# Reading a Nanobody Interface, One Variant at a Time

The target is a DUF4258 domain-containing protein from *Ureaplasma diversum*; the sequence shown may be one domain of it.

Target sequence: MSYYGIIKYKLTDHAISRLKQREPKFKDMSNIMISAHINQRLNNIRPAYTDTNGYLVYIDPYNHGYSFLINQDNIVITYTKRSINKGDFYAKRRW

The binder is a nanobody, a single antibody domain that reaches its target mostly through three loops, CDR1, CDR2 and CDR3. Residues are numbered sequentially along each chain as shown.

Starting binder sequence: QVQLQESGGGLVQAGGSLRLSCAASGNIFRIIEMGWYRQAPGKEREFVASIISGGGTDYADSVKGRFTISRDNAKNTVYLQMNSLKPEDTAVYYCAVLGTGRNNPNKPYLYWGQGTQVTVSS

The two are predicted to dock like this:
């Protein structure tokens, strides 16, 4: 049975690997199931800001200390701990 | 296209320290994330630490408080300061860089170094 609502965001193998490192429950899931879970998180939020490289930064609503970096083609590039230093602040302040 | 050169591995006694370095060179357009992974004999490669271009860092729970990742953006170089080393830290340490080349600046690739051996004796 397919559980694939709208799959807007594509995950790279690197992003999946980082997710598995931070959320052990994903280690026992297929990439398709992980994609469905992450798309559910992302489909109801908007990006918090754009970083200096032009990537959209989405704060994970299930783990507020972590963020998804997503390019303009809706590809999830990585999953990483959100910086609290000047880099995040600078990107957030761009108009 | 992109080459990674690790250095700083070696033999050290438990409780000691080592500093690993990894320099990225070649046709680099963007570096998104740099990090360290390790693989002990007979085990799967595991995440150690990462740093994103904005400065945010992340660590495996087993190394948090003992290891510090940092970078020098001018040199495209990432460092891993390893303190309070334990025999279970013995592994080949691999540098990893997530980035893009100038030929396809919007498609990131994960590049790997050759690895450097860290051996921690009791």
């Amino acid at each position: 049975m397919s559980y694939y609502g709208i799959i807007k965001y594509k995950l790279t193998d690197h992003a999946i690997s980082r997710l598995k490192q931070r959320e052990p429950k994903f280690k026992d899931m297929s990439n398709i199931m992980i994609s469905a879970h992450i798309n559910q998180r992302l489909n109801n939020i908007r990006p918090a800001y754009t970083d200096t490289n032009g990537y959209l930064v989405y704060i994970d609503p299930y783990n507020h200390g972590y963020s998804f970096l997503i390019n303009q083609d809706n590809i999830v590039i990585t999953y990483t701990k959100r910086s609290i230093n000047k880099g995040d602040f600078y990107a957030k302040r761009r108009w | 296209q992109v080459q990674l050169q690790e250095s700083g591995g070696g033999l050290v006694q438990a409780g000691g320290s080592l500093r690993l370095s990894c320099a990225a060179s070649g046709n680099i357009f963007r570096i998104i994330e740099m990090g360290w992974y390790r693989q002990a004999p007979g085990k799967e490669r595991e995440f150690v630490a990462s740093i994103i271009s904005g400065g945010g860092t992340d660590y495996a729970d087993s190394v948090k408080g003992r290891f510090t990742i940092s970078r020098d953006n001018a040199k495209n170089t990432v460092y891993l300061q390893m303190n309070s080393l334990k025999p279970e830290d013995t592994a080949v340490y691999y540098c990893a860089v997530l980035g893009t080349g100038r030929n396809n600046p919007n498609k990131p690739y994960l590049y790997w170094g050759q690895g450097t051996q860290v051996t921690v004796s009791s």

This site poses a mixed chemical problem. One side of the target's surface is strongly basic, with Arg18, Arg22 and Lys81. Beside it lie greasy or aromatic residues, Ile77 and Tyr55, and polar ones, His14, Asn53 and Asn71. A binder has to answer charge, grease and hydrogen-bonding groups within one small footprint.

The starting binder brings Asp58 (CDR2) and Glu33 (CDR1) to the basic side, Ile32 (CDR1) and Leu98 (CDR3) to the greasy patch, and Arg30 (CDR1) and Ser53 (CDR2) to target Asn53. Every structure here, and every gain, loss or tie, is a computed estimate, not a laboratory measurement.

Each variant is compared with the template, the best design so far. Its mutations are carried forward only if it is predicted to beat that template. Try guessing each answer before reading it.

## 1. R30K with I52L

Q: Is predicted binding lost with R30K in CDR1 and I52L in CDR2?

A: Yes, predicted binding declines plainly. Arg30's side chain hydrogen-bonds to the backbone of target Asn53 and rests against that residue, and Lys30 does the same. Ile52 touches target Thr80; Leu52 keeps that contact and adds target Arg82. Nothing in these contacts explains the decline, and the pair cannot be separated.

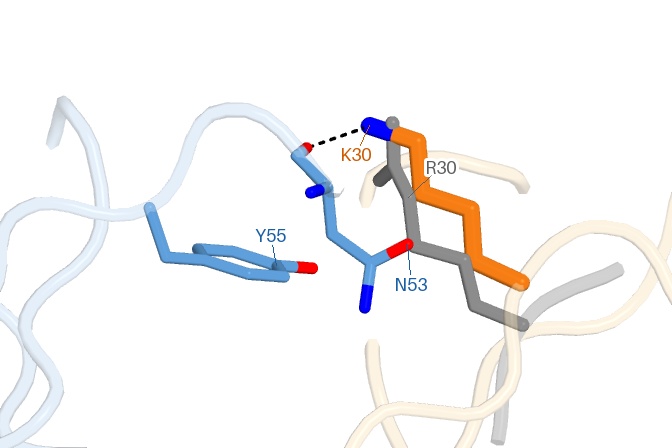
R30K, with the old binder side chain in gray, the new one in orange, and target residues Asn53 and Tyr55 in blue. Each close-up shows one of several predicted models, with close polar atoms joined by dashes; a bond that most other predictions lack is treated as absent in the text.

## 2. S53K with L98I

Q: Do S53K in CDR2 and L98I in CDR3 leave the binder's predicted affinity intact?

A: No, predicted affinity drops steeply. In the template, Ser53 hydrogen-bonds to target Asn53, while Leu98 lies against target His14 and Ile77. The variant yields no trustworthy pose, so its new contacts cannot be read. One possible reason is that Lys53 adds positive charge to a binder facing a basic surface, but L98I may share the blame.

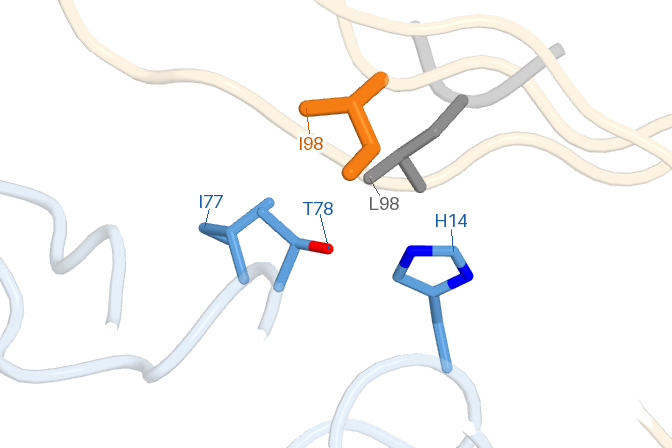
L98I beside target residues His14, Ile77 and Thr78.

## 3. I32V with T100N

Q: I'm curious whether I32V in CDR1 and T100N in CDR3 are predicted to hold the target more firmly than the template does. What would you say?

A: Just as firmly, by prediction. Val32 still touches target Tyr55 but loses the template's contact with target Ile77. Thr100 only grazes target Tyr55, whereas Asn100 hydrogen-bonds to it. The backbone of binder Ile31 also gains a hydrogen bond to target Asn53. The new polar contacts may offset the lost greasy one. The template stands.

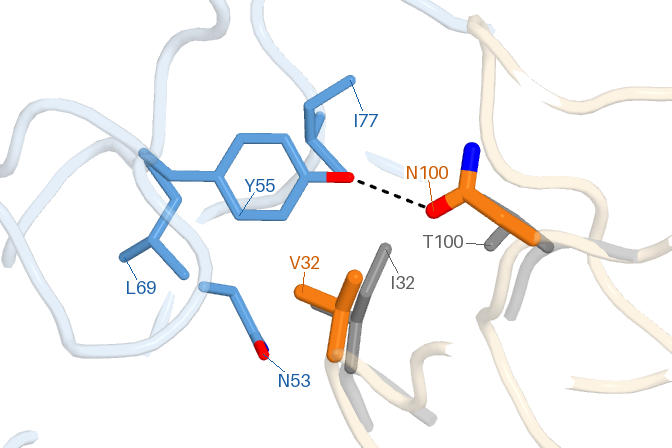
I32V and T100N beside target residues Asn53, Tyr55, Leu69 and Ile77.

## 4. E33L with G54L

Q: Is predicted binding preserved, improved or reduced following E33L in CDR1 and G54L in CDR2?

A: Preserved, by prediction. Glu33 forms a salt bridge with target Arg18 and hydrogen bonds with target His14 and Thr78; Leu33 only rests against His14. Gly54 hardly reaches the target, while Leu54 sits against target Asn53 and hydrogen-bonds to it through its own backbone. The whole binder also shifts. Binder Tyr37 now meets target His14 and Ser17, while Ser50 loses its hydrogen bond to target Arg18. This repositioning may compensate for the missing charge pair.

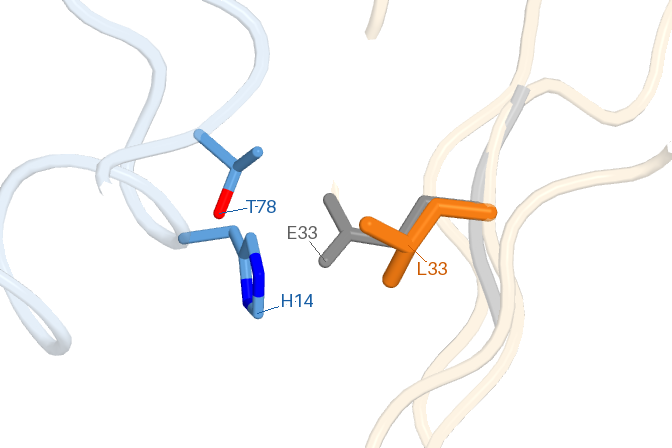
E33L beside target residues His14 and Thr78, with the old binder laid onto the new pose.

## 5. Y59V with Y109D

Q: Is predicted binding lost with Y59V in CDR2 and Y109D in CDR3?

A: No, it's gained: the variant is predicted to bind better, and both mutations join the template. The contacts say little about why. Residue 59 hydrogen-bonds to target Arg22 through its backbone, and Val59 keeps that bond. Residue 109 has no steady contact with the target as either Tyr or Asp. Binder Ile32 even loses its contact with target Ile77. The gain belongs to the pair.

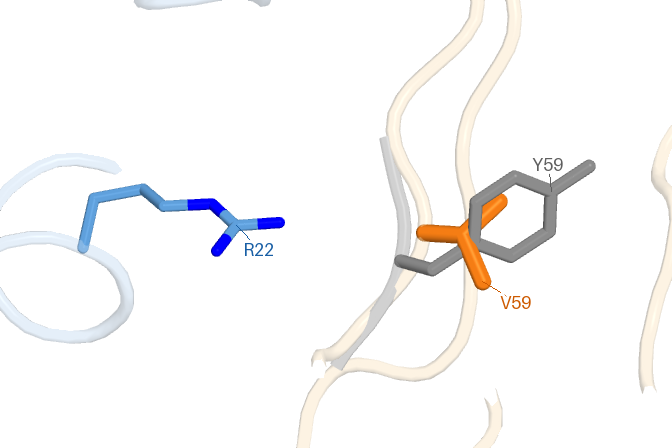
Y59V beside target residue Arg22.

## 6. I32M with I52Q

Q: Do I32M in CDR1 and I52Q in CDR2 leave the predicted affinity intact?

A: No, predicted affinity drops severely. In the template, Ile32 lies against target Tyr55 and Ile52 against target Thr80. No dependable pose emerges for the variant, so the fate of those contacts is unknown. Gln52 puts a polar side chain where a greasy one was, which may cost contact, but Met32 changes at the same time.

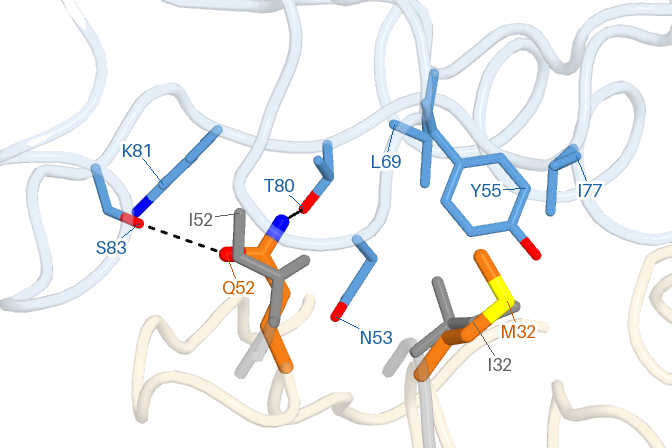
I32M and I52Q beside target residues Asn53, Tyr55, Leu69, Ile77, Thr80, Lys81 and Ser83.

## 7. S50G with T57V

Q: I'd appreciate your insight: are S50G and T57V, both in CDR2, predicted to leave the target bound more firmly than the template does?

A: No, less firmly, by a plain margin in the prediction. Ser50 hydrogen-bonds to target Arg18. Gly50 has no side chain to offer and makes no steady contact. Residue 57 only skims target Lys81, whether it is Thr or Val. The lost hydrogen bond is therefore the likelier reason, though the two mutations were not tested apart.

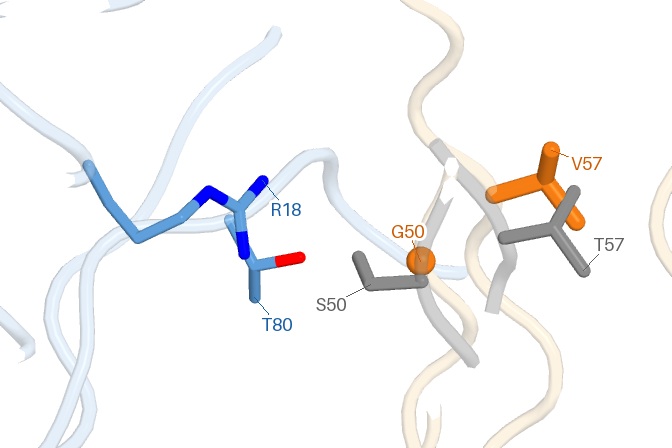
S50G and T57V beside target residues Arg18 and Thr80.

## 8. S50R with G56A

Q: Is predicted binding preserved, improved or reduced following S50R and G56A, both in CDR2?

A: Reduced, and heavily, by prediction. Ser50 is the template's hydrogen-bonding partner for target Arg18, while Gly56 has no steady contact. The model finds no reliable pose for the variant. Arg50 would bring a bulky positive charge to a spot already facing a target arginine, so repulsion is a reasonable inference. Any part played by Ala56 remains unknown.

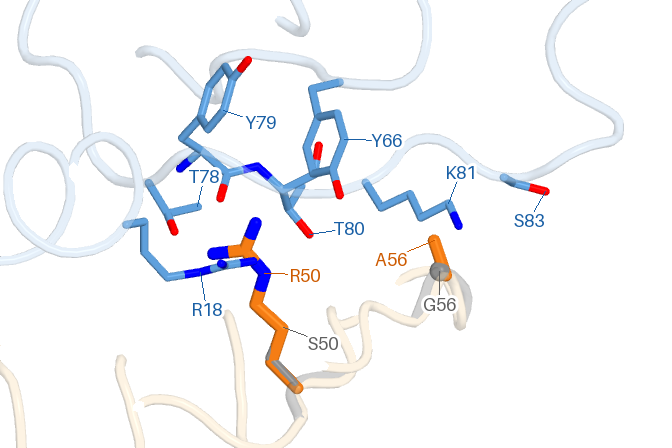
S50R and G56A, laid onto the earlier design's pose, beside target residues Arg18, Tyr66, Thr78, Tyr79, Thr80, Lys81 and Ser83.

## 9. D58W with L110F

Q: Is predicted binding lost with D58W in CDR2 and L110F in CDR3?

A: Yes, predicted binding declines sharply. Asp58 forms salt bridges with target Arg18 and Arg22, hydrogen-bonds to target Tyr66, and touches Tyr66 and Lys81. Leu110 rests against target His14. The variant's pose is too uncertain to interpret. Trp58 carries no negative charge to pair with those arginines, which plausibly hurts, though L110F could contribute.

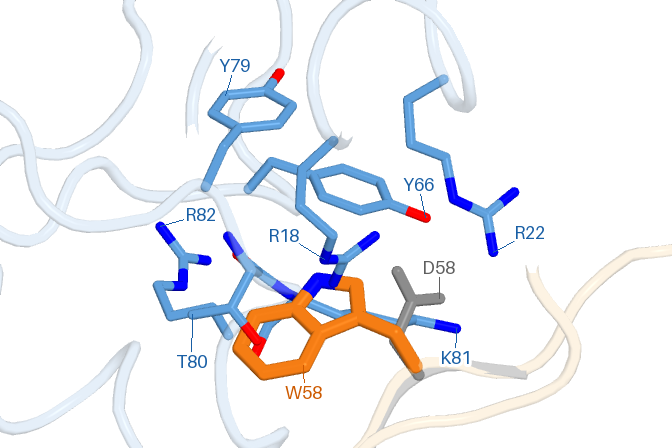
D58W, laid onto the earlier design's pose, beside target residues Arg18, Arg22, Tyr66, Tyr79, Thr80, Lys81 and Arg82.

## 10. G101L with P108Y

Q: Do G101L and P108Y, both in CDR3, leave the predicted affinity intact?

A: No, predicted affinity increases by a large margin, and both mutations enter the template. Pro108 touches only target Ile77. Tyr108 reaches target Thr12, Ile75 and Ile77 and hydrogen-bonds to target Asn71. Residue 101 makes no steady contact before or after. Elsewhere, binder Arg30 gains contact with target Tyr55 and Ile32 regains Ile77, while Asp58 loses Tyr66 and Leu98 loses Ile77. Tyr108's larger, partly polar side chain suits this mixed patch, a likely but unisolated reason for the gain.

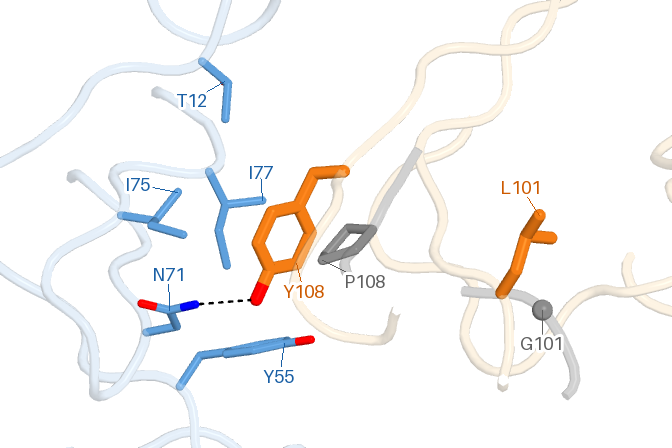
P108Y and G101L beside target residues Thr12, Tyr55, Asn71, Ile75 and Ile77.

## 11. I32V with D58G

Q: Would you expect I32V in CDR1 and D58G in CDR2 to leave the target bound more firmly than the template does?

A: No, far less firmly, according to the prediction. In the template, Ile32 touches target Tyr55 and Ile77, while Asp58 pairs with target Arg18 and Arg22 and lies against Lys81. The variant gives no pose worth reading. Gly58 has no charged side chain, so losing the salt bridges is a plausible cause. I32V was predicted level in an earlier pairing, but its share here is unproven.

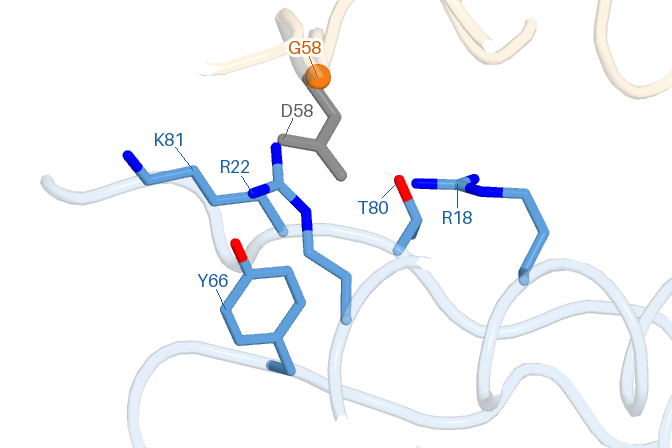
D58G, laid onto the earlier design's pose, beside target residues Arg18, Arg22, Tyr66, Thr80 and Lys81.

## 12. N106L with Y108R

Q: Is predicted binding preserved, improved or reduced following N106L and Y108R, both in CDR3?

A: Reduced, by a wide predicted margin. Asn106 hydrogen-bonds to target Asn71 and Asp73. Tyr108 also hydrogen-bonds to Asn71 and covers target Thr12, Ile75 and Ile77. With no credible pose for the variant, the replacements' contacts are unknown. Leu106 cannot make its predecessor's side-chain hydrogen bonds, and Arg108 adds positive charge opposite a target rich in lysine and arginine. Either could matter.

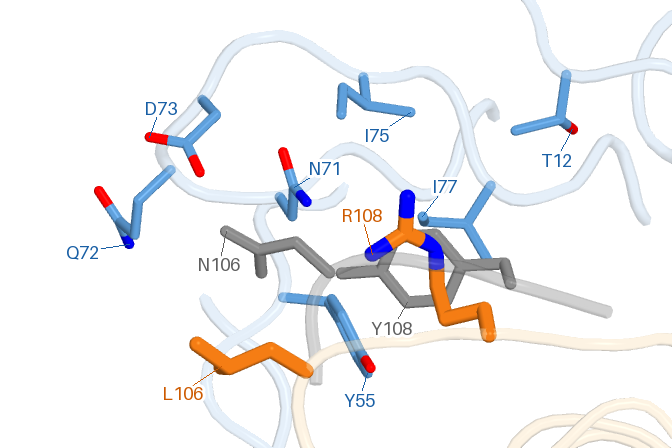
Y108R and N106L beside target residues Thr12, Tyr55, Asn71, Gln72, Asp73, Ile75 and Ile77.

## 13. I32P with Y108D

Q: Is predicted binding lost with I32P in CDR1 and Y108D in CDR3?

A: No, it's preserved, by prediction. Pro32 keeps Ile32's contacts with target Tyr55 and Ile77. Asp108 gives up target Thr12 and Ile75 but holds Ile77, and it hydrogen-bonds to both Tyr55 and Asn71. Binder Asp58 and Leu98 regain contact with target Tyr66 and Ile77 respectively, while Glu33 no longer touches His14. A small acidic side chain seems able to trade greasy coverage for polar contacts here. The template is unchanged.

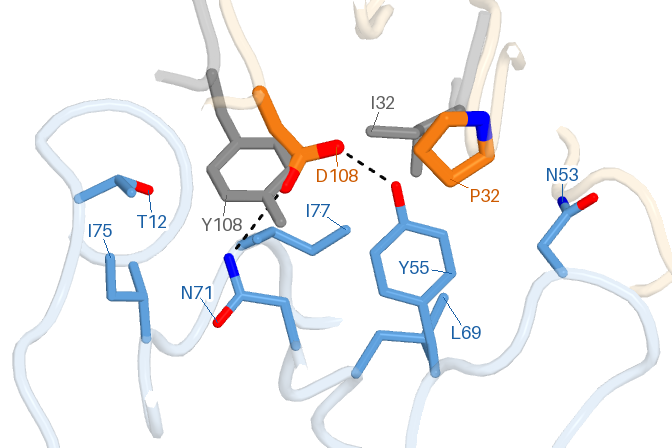
Y108D and I32P beside target residues Thr12, Asn53, Tyr55, Leu69, Asn71, Ile75 and Ile77.

## 14. G54E with L110Q

Q: Do G54E in CDR2 and L110Q in CDR3 leave the predicted affinity intact?

A: Yes, predicted affinity is essentially intact. Gly54 has no steady contact. Glu54 hydrogen-bonds to target Thr52, including its backbone, but also lies against target Asp51, a like charge. Leu110 rests against target His14, and Gln110 hydrogen-bonds to it instead. Binder Glu33 loses its contact with His14. The new hydrogen bonds may be offset by the crowding of two acids.

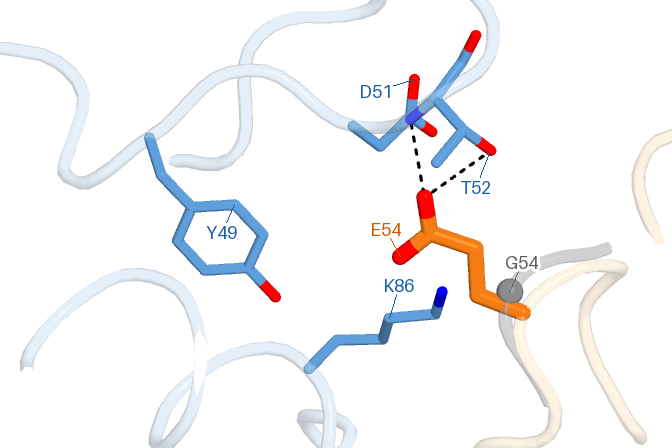
G54E beside target residues Tyr49, Asp51, Thr52 and Lys86.

## 15. G99L with Y108P

Q: I'm curious about G99L and Y108P, both in CDR3: is the target predicted to be bound more firmly than by the template?

A: No, less firmly, and plainly so in the prediction. Residue 99 has no steady contact as Gly or Leu. Pro108 touches target Ile77 but loses Tyr108's hydrogen bond to Asn71 and its contacts with Thr12 and Ile75. Binder Arg30 also lets go of target Tyr55, though Asp58 regains Tyr66. Proline's smaller, nonpolar side chain probably serves this patch less well, but G99L is not cleared.

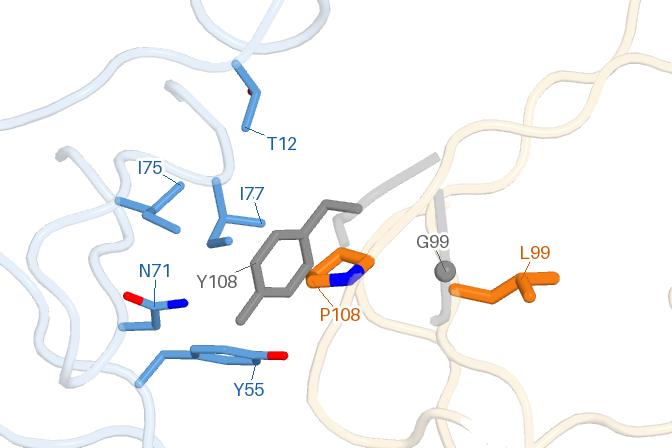
Y108P and G99L beside target residues Thr12, Tyr55, Asn71, Ile75 and Ile77.

## 16. S50V with L98I

Q: Is predicted binding preserved, improved or reduced following S50V in CDR2 and L98I in CDR3?

A: Reduced, and severely, by prediction. Ser50 hydrogen-bonds to target Arg18, and Leu98 sits against target His14. The modelled pose of the variant is not reliable enough to show what replaces them. Val50 has no polar group in its side chain to offer the arginine, a possible reason. Ile98 is just as greasy as leucine but shaped differently, and its share cannot be separated.

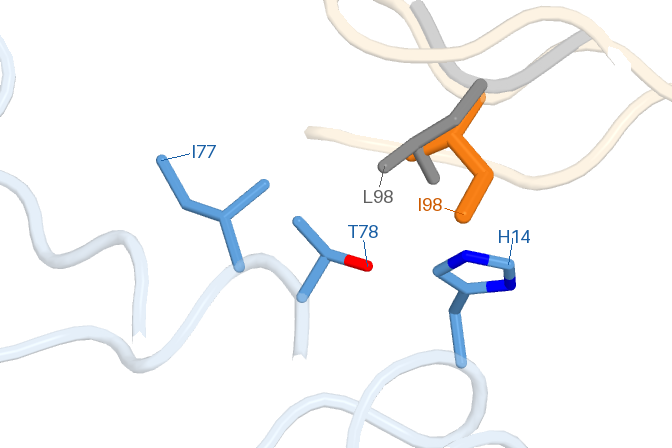
L98I, laid onto the earlier design's pose, beside target residues His14, Ile77 and Thr78.

## 17. T57S with V59M

Q: Is predicted binding lost with T57S and V59M, both in CDR2?

A: No, it's preserved, by prediction. Ser57 still merely brushes the target, near Thr80 and Lys81. Met59 keeps the hydrogen bond to target Arg22, which comes from the binder's backbone and so does not depend on a particular side chain. Binder Asn106 picks up a contact with target Ile75, with no predicted benefit overall.

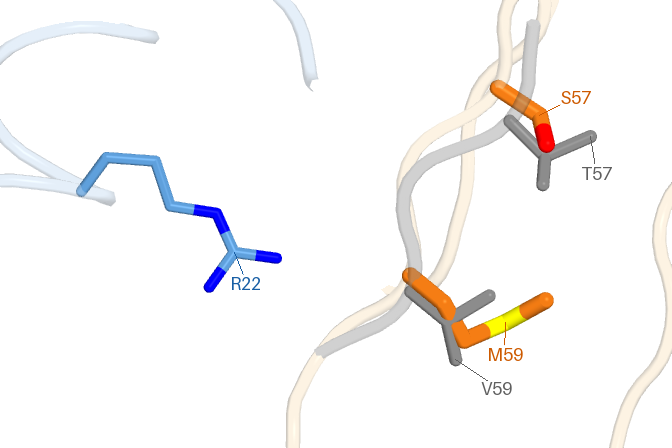
V59M and T57S beside target residue Arg22.

## 18. S53N with Y108R

Q: Do S53N in CDR2 and Y108R in CDR3 leave the predicted affinity intact?

A: No, predicted affinity falls dramatically. The template's Ser53 hydrogen-bonds to target Asn53, and Tyr108 joins target Asn71 while covering Thr12, Ile75 and Ile77. No convincing pose is found for the variant. Arg108 again puts a positive charge before a basic target, which may be unfavorable, but Asn53 in the binder could also contribute.

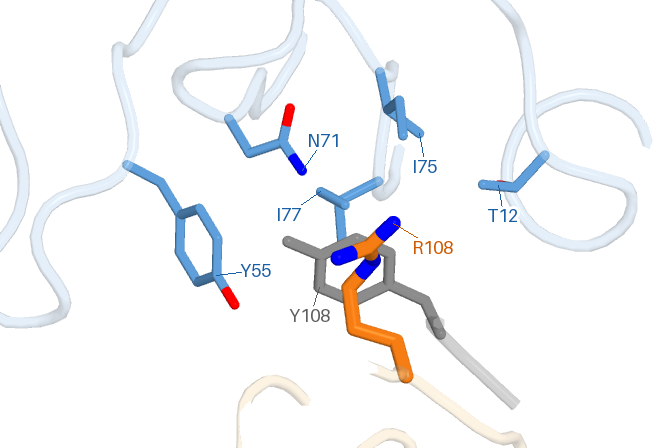
Y108R beside target residues Thr12, Tyr55, Asn71, Ile75 and Ile77.

## 19. G99A with Y108E

Q: Are G99A and Y108E, both in CDR3, predicted to leave the target bound more firmly than the template does?

A: Yes, more firmly, by a plain predicted margin, and both mutations are carried forward. Residue 99 still has no steady contact. Glu108 gives up target Thr12 and Ile75 but hydrogen-bonds to Tyr55 and Asn71 and touches both, along with Ile77. Binder Leu98 gains target Ile77 and Thr78, while Arg30 loses its hydrogen bond to Tyr55. An acidic, polar side chain may suit this patch, though Ala99's effect is not isolated.

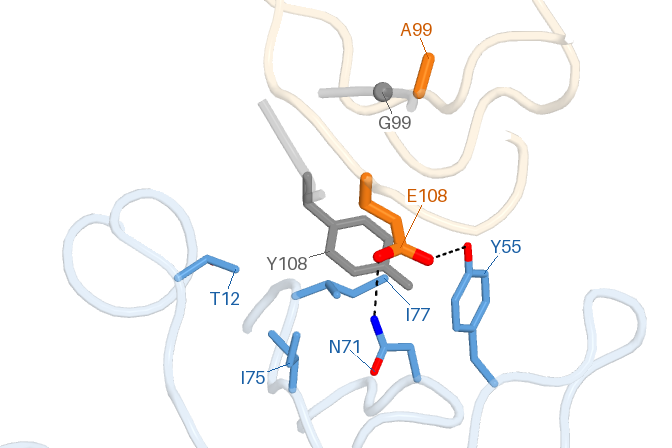
Y108E and G99A beside target residues Thr12, Tyr55, Asn71, Ile75 and Ile77.

## The best design

The last template is the overall best, predicted to bind far better than the starting binder. It differs by Y59V, G99A, G101L, P108E and Y109D.

Final binder sequence: QVQLQESGGGLVQAGGSLRLSCAASGNIFRIIEMGWYRQAPGKEREFVASIISGGGTDVADSVKGRFTISRDNAKNTVYLQMNSLKPEDTAVYYCAVLATLRNNPNKEDLYWGQGTQVTVSS

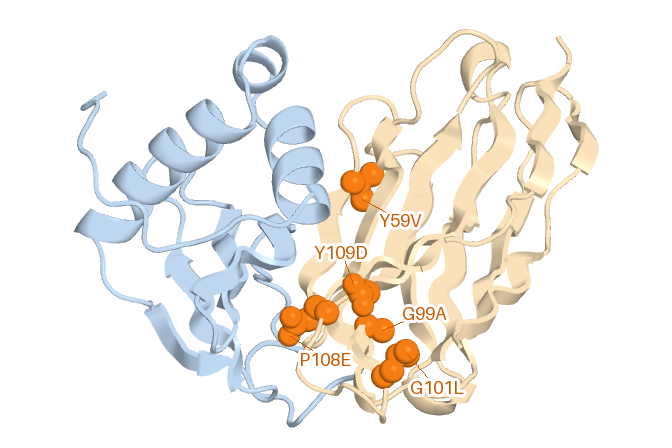
The whole final complex, with the target in pale blue, the binder in pale orange, and the side chains that differ from the start as orange spheres.

## What this target wants from a binder

The predictions favor an acid at binder position 58, where Asp58 meets target Arg18 and Arg22. Both Trp and Gly there came with steep predicted losses, each alongside another mutation. Glu33 also pairs with Arg18, but it looks less essential: E33L with G54L came out level once the binder shifted.

At position 108, the predictions favor a side chain that hydrogen-bonds to target Asn71 while touching Ile77. Tyr, Asp and Glu all do this, and Glu is in the best design. Pro fares less well, and Arg fell steeply in both pairings.

The greasy contacts favor Leu at 98, since Ile accompanied two steep losses, and Ile at 52, where Leu and Gln both came with declines. Position 32 takes a greasy residue with some latitude: Val and Pro each held level in one pairing, though Val and Met also appeared in steep losses.

Small, polar Ser is the safest choice at 50 and 53, because every replacement tried came with a predicted loss. At 59 the backbone makes the contact, so Val and Met both serve. Position 54 tolerates Leu and Glu without clear benefit.

Above all, the predictions advise against new positive charge facing this basic target: Lys at 53 and Arg at 50 or 108 all accompanied large losses. Since mutations came in pairs, these remain leanings rather than proofs.